Minibinder mutations against an Actinomycetota VOC family protein

Target, a VOC family protein from Actinomycetota (possibly a single domain of it): MSHTHSTGQRTKSTAALSMVNIDSADPARLARFYAAAFGWEVTYSDENYGMVEGDGIKIGFGKIEGFRPAQWPDEAGTKRFHLDLQVDDLDEAAESLCAIGASQPEFQPGAGRWRVLLDPDGQPFCLSPRPEATS

Starting design, a 71-residue minibinder: ETLRERFERLAEEALEAFAEELEDDDLRLRFYYYRFSNGEEAGAARLYDRDGRLLARFYYNEDEPLRIRVR

Co-folded model of the target and the binder:
């Protein structure tokens, strides 16, 4: 039996990403929000920590005393990181997420191409349309 | 009383308050309902004037029976 291709030199990753952690004023509420948003499971939840898992990804939420969300508009760059969610329809997704605790701020730099929402802790995140499939 | 029934009742009460404040009896609500894969129920109502302009959005979820956003 022959193999179909010669092997090259293997490289091994030094680390594996375990999870992303996001600061929160109310981790249990935030975990429930994002679990609903993504269709994921809340895998841990108490007053101080929440975690959601789906699609091979883990996101944790840790309570911060005196939590303050990034400003929006974010002229000082305090956001640092944000989630970017693909959705089928910007308006439908924004409305349904607002129903469960998000809010839509007035300042929208995406000009209809993408949407900024604030999560229940007031942190900004983005909605973008799913790219069409091209196979 | 279900959560949806409570929301619809509260939304109609809010409509009446808007109608009195604006002196406009032709306000309308349009309801939308969402169910998330985790089983959570939520919904929205949009308040329009007679010209079809959006005046406000109302929301409910399992934590809040009514939340109003005026725009």
């Amino acid at each position: 039996m022959s193999h179909t291709h010669s092997t090259g030199q293997r490289t091994k990753s030094t680390a594996a990403l375990s999870m992303v952690n996001i600061d929160s004023a109310d981790p249990a509420r935030l975990a429930r929000f994002y679990a609903a948003a993504f269709g994921w499971e809340v895998t841990y939840s108490d007053e101080n920590y929440g975690m959601v898992e789906g699609d091979g990804i883990k996101i944790g939420f840790g309570k911060i005393e005196g939590f303050r969300p990034a400003q929006w508009p974010d002229e000082a760059g305090t956001k640092r990181f944000h989630l970017d969610l693909q959705v089928d329809d910007l308006d439908e997704a924004a409305e349904s997420l607002c129903a469960i605790g998000a809010s839509q701020p007035e300042f929208q730099p995406g000009a209809g191409r993408w949407r900024v929402l604030l999560d229940p802790d007031g942190q900004p995140f983005c909605l973008s349309p799913r790219p069409e499939a091209t196979s | 009383e279900t959560l949806r029934e409570r929301f619809e009742r509260l939304a109609e009460e809010a409509l009446e308050a808007f109608a009195e404040e604006l002196e406009d009896d032709d306000l309308r609500l349009r309801f939308y309902y969402y169910r998330f894969s985790n089983g959570e129920e939520a919904g929205a109502a949009r308040l329009y004037d007679r010209d079809g302009r959006l005046l406000a959005r109302f929301y409910y979820n399992e934590d809040e029976p009514l939340r109003i956003r005026v725009r």

The site comprised two helical stretches of the target, Arg29 to Ala36 and Glu92 to Ile100, and the loops following them. The binder faced it with a four-stranded sheet and its loops. All structures and outcomes here were computed, and none was measured. Each step was built on the current lead, initially the starting design, and compared with it.

With Asn61His/Arg67Lys/Arg69Tyr applied, predicted binding was reduced. The binder's loop residue Asn61 and strand 4 residue Arg67 had hydrogen-bonded to the backbone of target Ala99 and Cys98, respectively, while its Arg69 had no stable contact. The variant could not be placed reliably. Disturbing those bonds was a plausible cause, though no mutation was isolated.

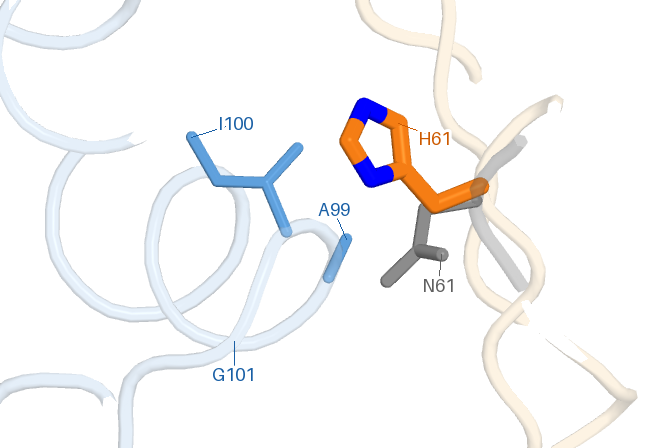
Asn61His near target Ala99, Ile100 and Gly101, with the old side chain gray, the new one orange and target residues blue. Dashes in these pictures mark polar contacts in a single prediction; the text follows the consensus of the predictions, so the two can differ.

The next step, Ala44Lys/Tyr60Val/Arg69Tyr, badly hurt predicted binding. In the binder, Ala44 on strand 2 had rested against target Glu95, and Tyr60 on strand 3 had grazed target Ala99. Lysine might have paired with the glutamate, but no dependable complex emerged, leaving the cause open.

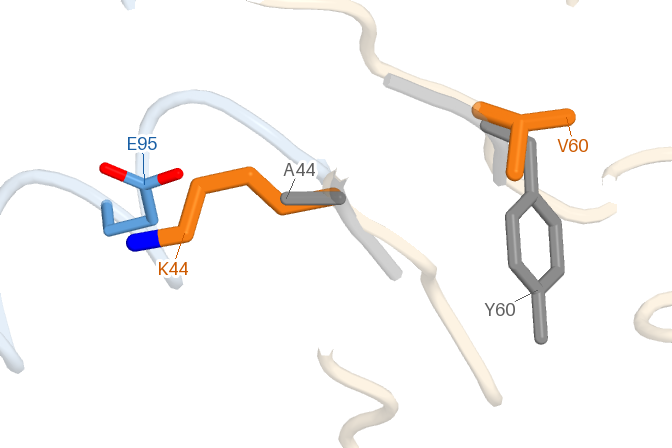
Ala44Lys and Tyr60Val near target Glu95, with the variant laid onto the earlier pose.

The computed affinity of Tyr34His/Tyr59Ala came out far behind the current lead. The binder's Tyr34, on strand 1, had covered target Glu95, Ser96 and Ala99, and its Tyr59, on strand 3, had covered target Cys98 and Ala99. Shrinking both rings probably removed much of the surface holding this helix, and the binding mode became uncertain.

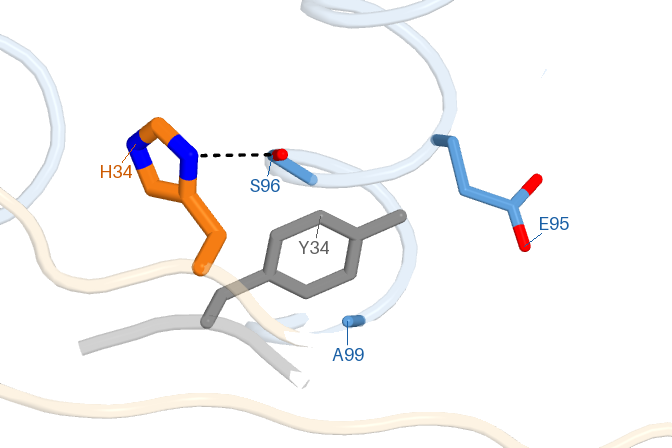
Tyr34His beside target Glu95, Ser96 and Ala99.

The Ala44Gly variant was predicted to bind much less strongly and had no well-defined position on the target. It lacked the methyl group that had touched target Glu95. Glycine also favors strands poorly, so a loosened binder sheet may have mattered as much as the lost contact.

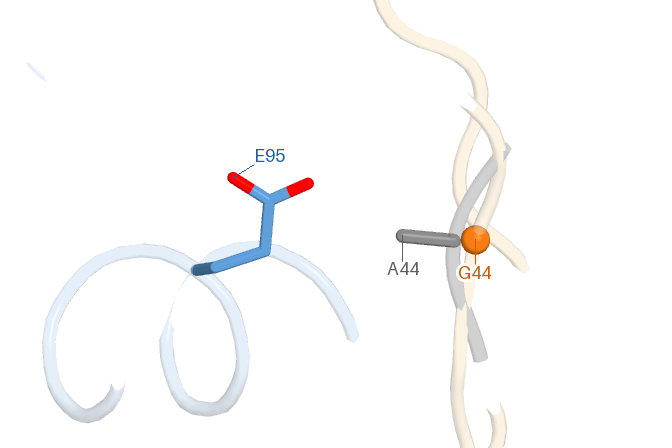
Ala44Gly near target Glu95, with the variant superimposed on the earlier pose.

With Arg30Glu/Tyr32Arg/Arg35Glu applied, predicted binding was greatly enhanced, and this became the current lead. None of these strand 1 positions had been in steady contact with the target. Afterward the binder's new Arg32 just reached target Glu95, and its Tyr34 gained a hydrogen bond to the same residue. A positive charge near that glutamate may have helped, but such modest changes did not fully explain the gain.

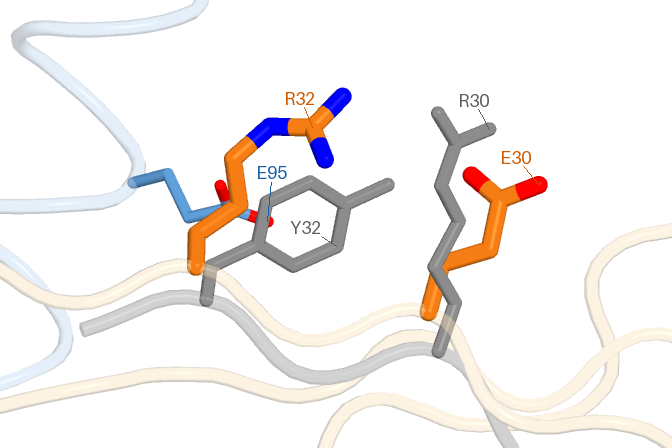
Tyr32Arg and Arg30Glu, shown with target Glu95.

Next came Glu40Ala, which helped predicted binding and was carried forward. The binder's Glu40, on strand 2, had formed a salt bridge with target Arg32, whereas alanine only brushed target Ala36. The binder's Tyr34 lost its hydrogen bond, but its loops gained contacts: Asn38 with target Gly39, and Asp63 and Glu64 with target Arg29, the latter a salt bridge. The smaller side chain may have let these loops settle closer.

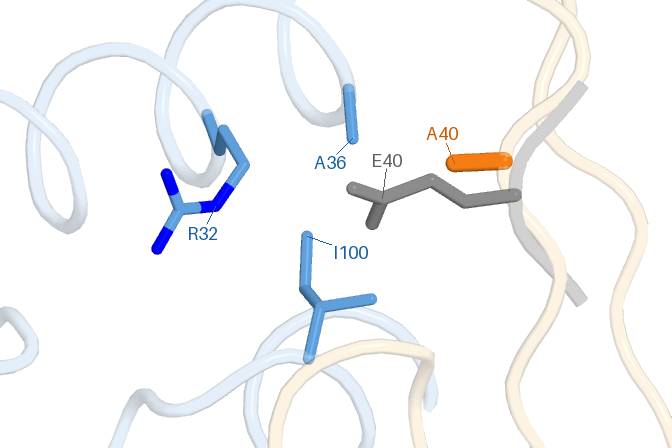
Glu40Ala among target Arg32, Ala36 and Ile100.

In modelled affinity, Phe36Met/Asn38Trp/Arg67Phe fell far behind, with no reliable placement. The binder's Phe36, on strand 1, had lain against target Ala36, Ser96 and Ile100, bridging both helices, and its Asn38 had sat close to target Ala36 and Gly39. Losing that ring, crowding the loop with tryptophan or removing the arginine's backbone bond could each have contributed.

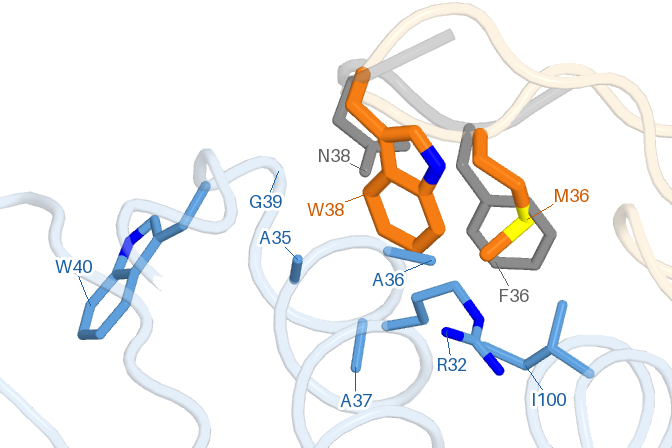
Phe36Met and Asn38Trp overlaid on the earlier pose, near target Ala36, Gly39, Trp40 and Ile100.

The Glu8Arg/Gly43Phe variant was expected to bind more strongly and became the current lead. Binder position 8, in the helix, stayed clear of the target, and position 43, on strand 2, only skimmed target Ala99 before and after. Elsewhere, the binder's Tyr59 now touched and hydrogen-bonded to target Glu95, and its Arg67 gained a bond to the backbone of target Ala102. Replacing a strand glycine may have firmed the sheet, although neither mutation was tested alone.

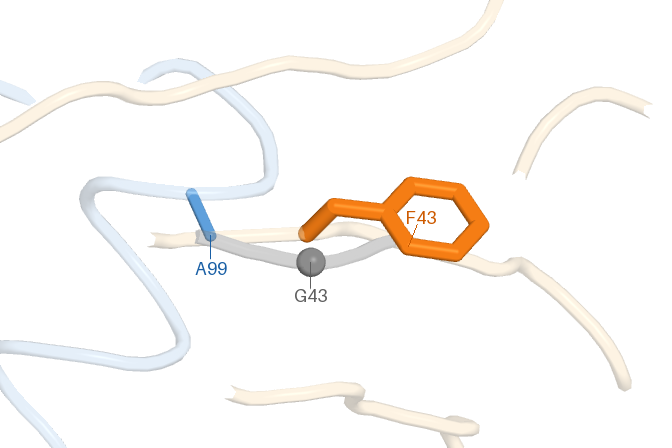
Gly43Phe near target Ala99.

With Arg71Glu applied, predicted binding was maintained, and the current lead stayed. The binder's last residue made no lasting target contact with either charge, which probably explained the indifference.

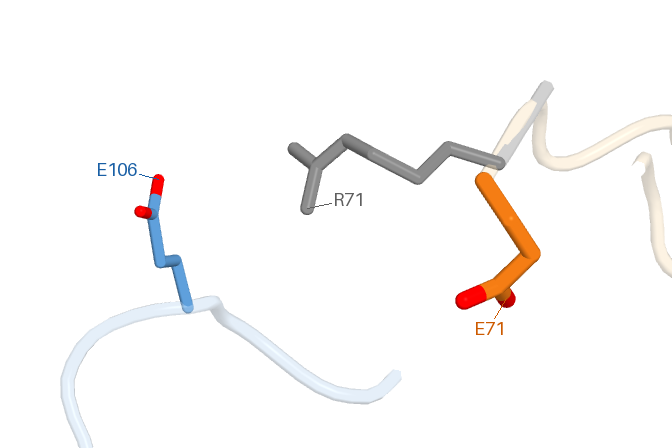
Arg71Glu, shown with target Glu106.

Then came Tyr34Phe/Phe43Tyr/Arg67Pro, which severely hurt predicted binding. The new rings at binder positions 34 and 43 kept the old contacts, but proline lost the bonds to the target's Cys98 and Ala102 backbone and the contact with its Gly101. Target Glu95 gained a salt bridge to binder Arg32 while losing its bonds to binder Arg57 and Tyr59. Proline, which also disrupts strands, was the likeliest cause.

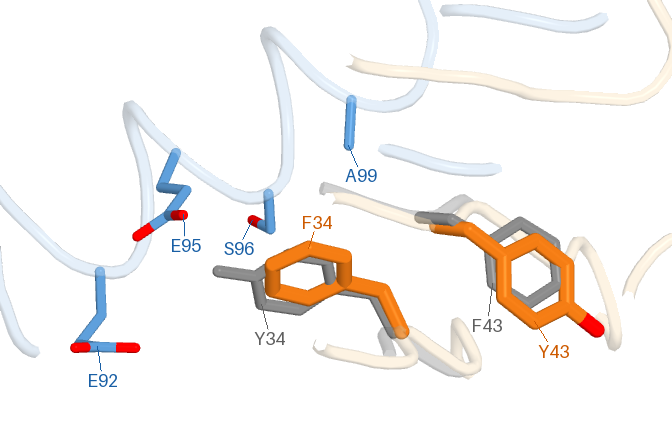
Tyr34Phe and Phe43Tyr near target Glu92, Glu95, Ser96 and Ala99.

The predicted affinity of Arg67Tyr alone came out behind. Tyrosine kept none of the arginine's contacts with target Cys98, Gly101 and Ala102. Exposed backbone carbonyls at the end of a helix suit a long, positive hydrogen-bond donor, and a rigid ring apparently could not stand in for one.

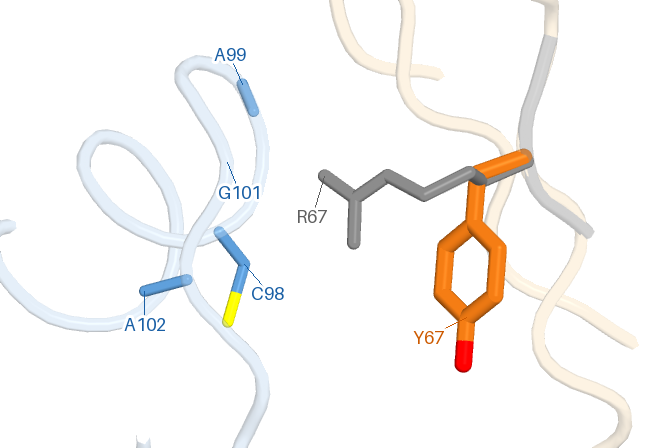
Arg67Tyr beside target Cys98, Ala99, Gly101 and Ala102.

The Ala42Ile variant was predicted to bind far less strongly, and no trustworthy complex was obtained. The binder's Ala42, on strand 2, had fitted against target Ala99 and Ile100. Although that patch is hydrophobic, a branched side chain probably lacked room and held the sheet away from the helix.

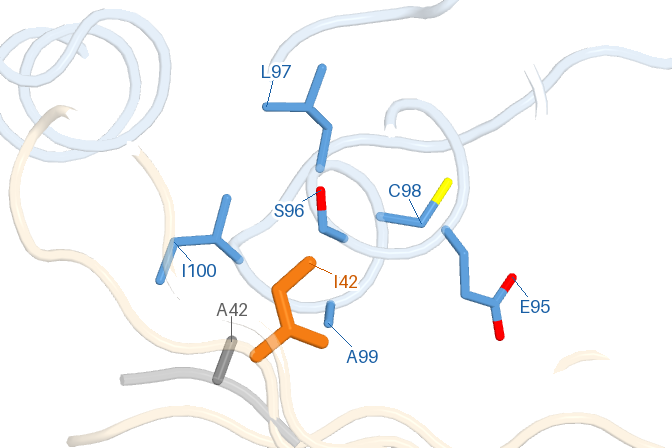
Ala42Ile laid onto the earlier pose, against target residues Glu95 to Ile100.

With Asp63Glu applied, computed binding was essentially unchanged, and the mutation was not kept. The longer acid in this binder loop retained the salt bridges to target Arg29 and Arg32, though it no longer lay against the latter. Charge seemed to matter more than length beside these flexible arginines.

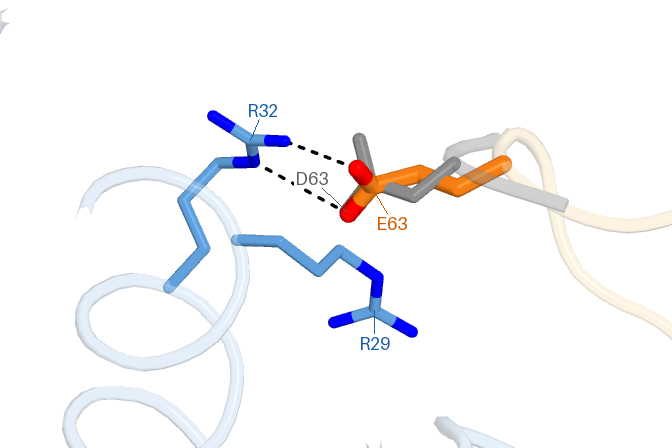
Asp63Glu facing target Arg29 and Arg32.

The following step, Tyr59Phe/Asn61Ala, hurt predicted binding. Phenylalanine still covered target Glu95, Cys98 and Ala99 but could not hydrogen-bond to the glutamate. Alanine still touched target Ile100 but gave up the bond to the backbone of target Ala99. This step alone could not separate the two losses.

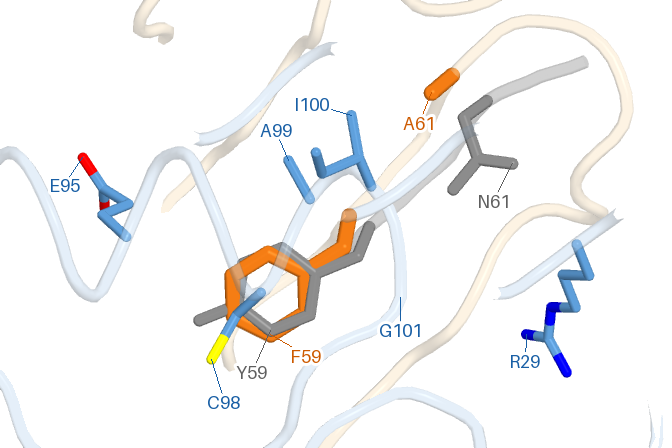
Tyr59Phe and Asn61Ala near target Glu95, Cys98, Ala99 and Ile100.

For Phe36Val/Ser37Asp, modelled affinity came out far behind. Valine kept contact with target Ala36 but no longer reached target Ser96 or Ile100. Aspartate sat more closely on target Gly39 than serine had, while the binder's neighboring Asn38 lost its contacts. Losing the ring that spanned both helices was a likely cause, though the loop mutation may have contributed.

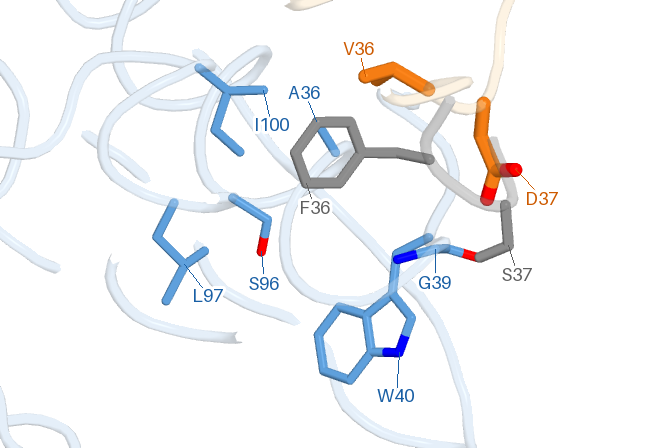
Phe36Val and Ser37Asp near target Ala36, Gly39, Ser96 and Ile100.

The Phe36Trp/Ala44Leu/Tyr60Leu variant was expected to bind less strongly. Tryptophan touched the same target residues as phenylalanine, Leu44 leaned on target Glu95, and Leu60 remained marginal. However, the binder's Tyr59 lost its hold on target Glu95, and its Asn38 left target Gly39. Extra bulk at 36 or 44 may have shifted the fit.

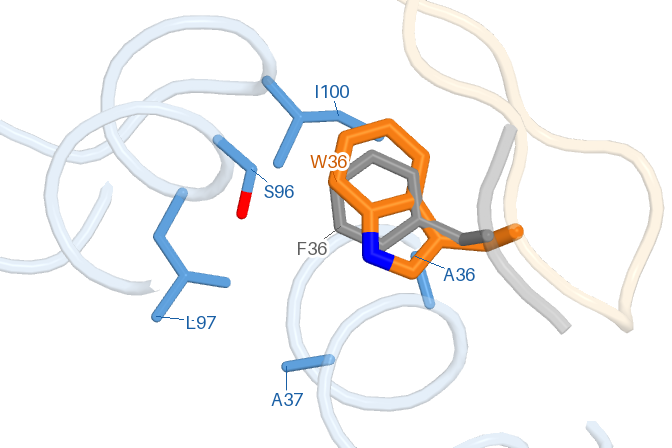
Phe36Trp among target Ala36, Ser96, Leu97 and Ile100.

With Tyr59Phe applied alone, predicted binding held level, and the current lead was retained. The ring stayed on target Cys98 and Ala99 but left target Glu95, which hydrogen-bonded to binder Tyr34 instead. The hydroxyl thus appeared dispensable, pointing to Asn61Ala as the main cost in the earlier pair.

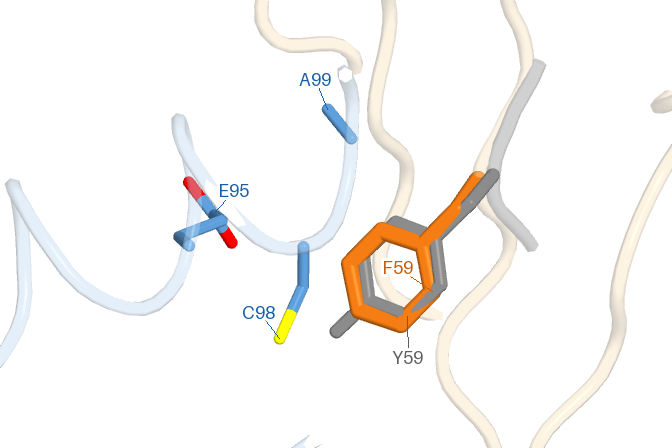
Tyr59Phe beside target Glu95, Cys98 and Ala99.

Next, Glu64Asp made no appreciable difference to predicted binding and was not adopted. The shorter acid in the binder's loop still formed the salt bridge with target Arg29, suggesting that length was negotiable here too.

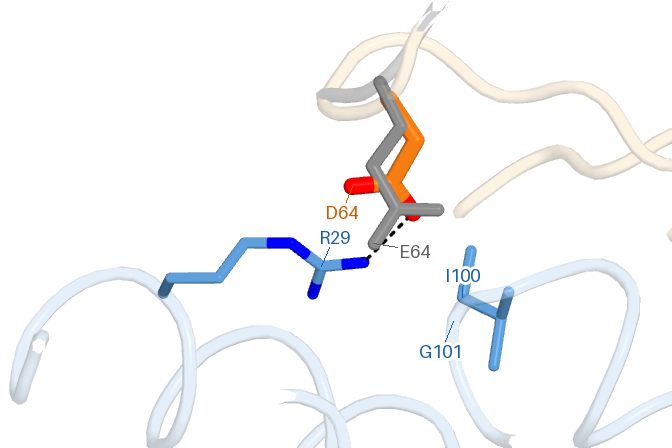
Glu64Asp, shown with target Arg29, Ile100 and Gly101.

The computed affinity of Glu41Asp/Arg67Glu came out behind the current lead. Binder position 41, on strand 2, lost a faint contact with target Ile100, and position 67 lost all its target contacts. A carboxylate cannot donate hydrogen bonds to backbone carbonyls, so Arg67Glu was the more probable cause, consistent with the result for tyrosine there.

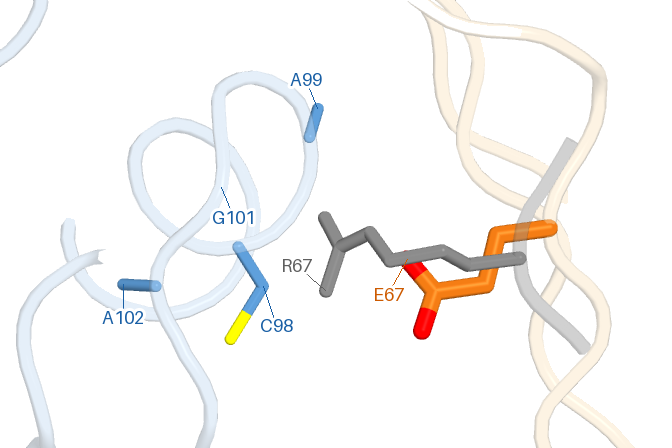
Arg67Glu near target Cys98, Ala99, Gly101 and Ala102.

The best design overall carried Glu8Arg/Arg30Glu/Tyr32Arg/Arg35Glu/Glu40Ala/Gly43Phe. It was predicted to bind far better than the starting design, with a confidently modelled interface.

Final design: ETLRERFRRLAEEALEAFAEELEDDDLRLEFRYYEFSNGAEAFAARLYDRDGRLLARFYYNEDEPLRIRVR

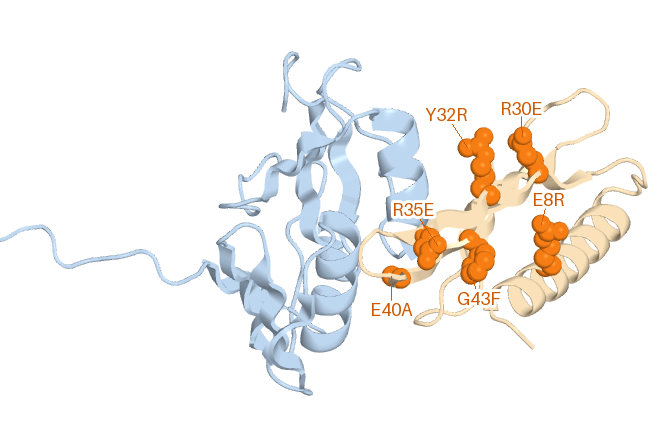
The final complex, with the target pale blue, the binder pale orange and side chains that differ from the start as orange spheres.

The predictions favored a sheet lying close against the target's Glu95 to Ile100 stretch, with aromatic rings at binder positions 34, 36 and 59. Phe36 bridged the two helices, and position 59 accepted tyrosine or phenylalanine. Small residues suited strand 2, with alanine preferred over glutamate at 40, isoleucine at 42 and glycine at 44.

Around that core, they favored hydrogen-bond donors at binder Asn61 and Arg67 for the target backbone at Cys98, Ala99 and Ala102. Acids of either length at binder positions 63 and 64 met target Arg29, with 63 also reaching target Arg32, while binder Arg57 paired with target Glu95. The gains came from positions with little or no final target contact, including the grouped mutations on strand 1 and the pair that removed Gly43. The changes to avoid, on these predictions, were bulk at 42, glycine at 44, shrinking the central rings, and replacing Asn61 or Arg67.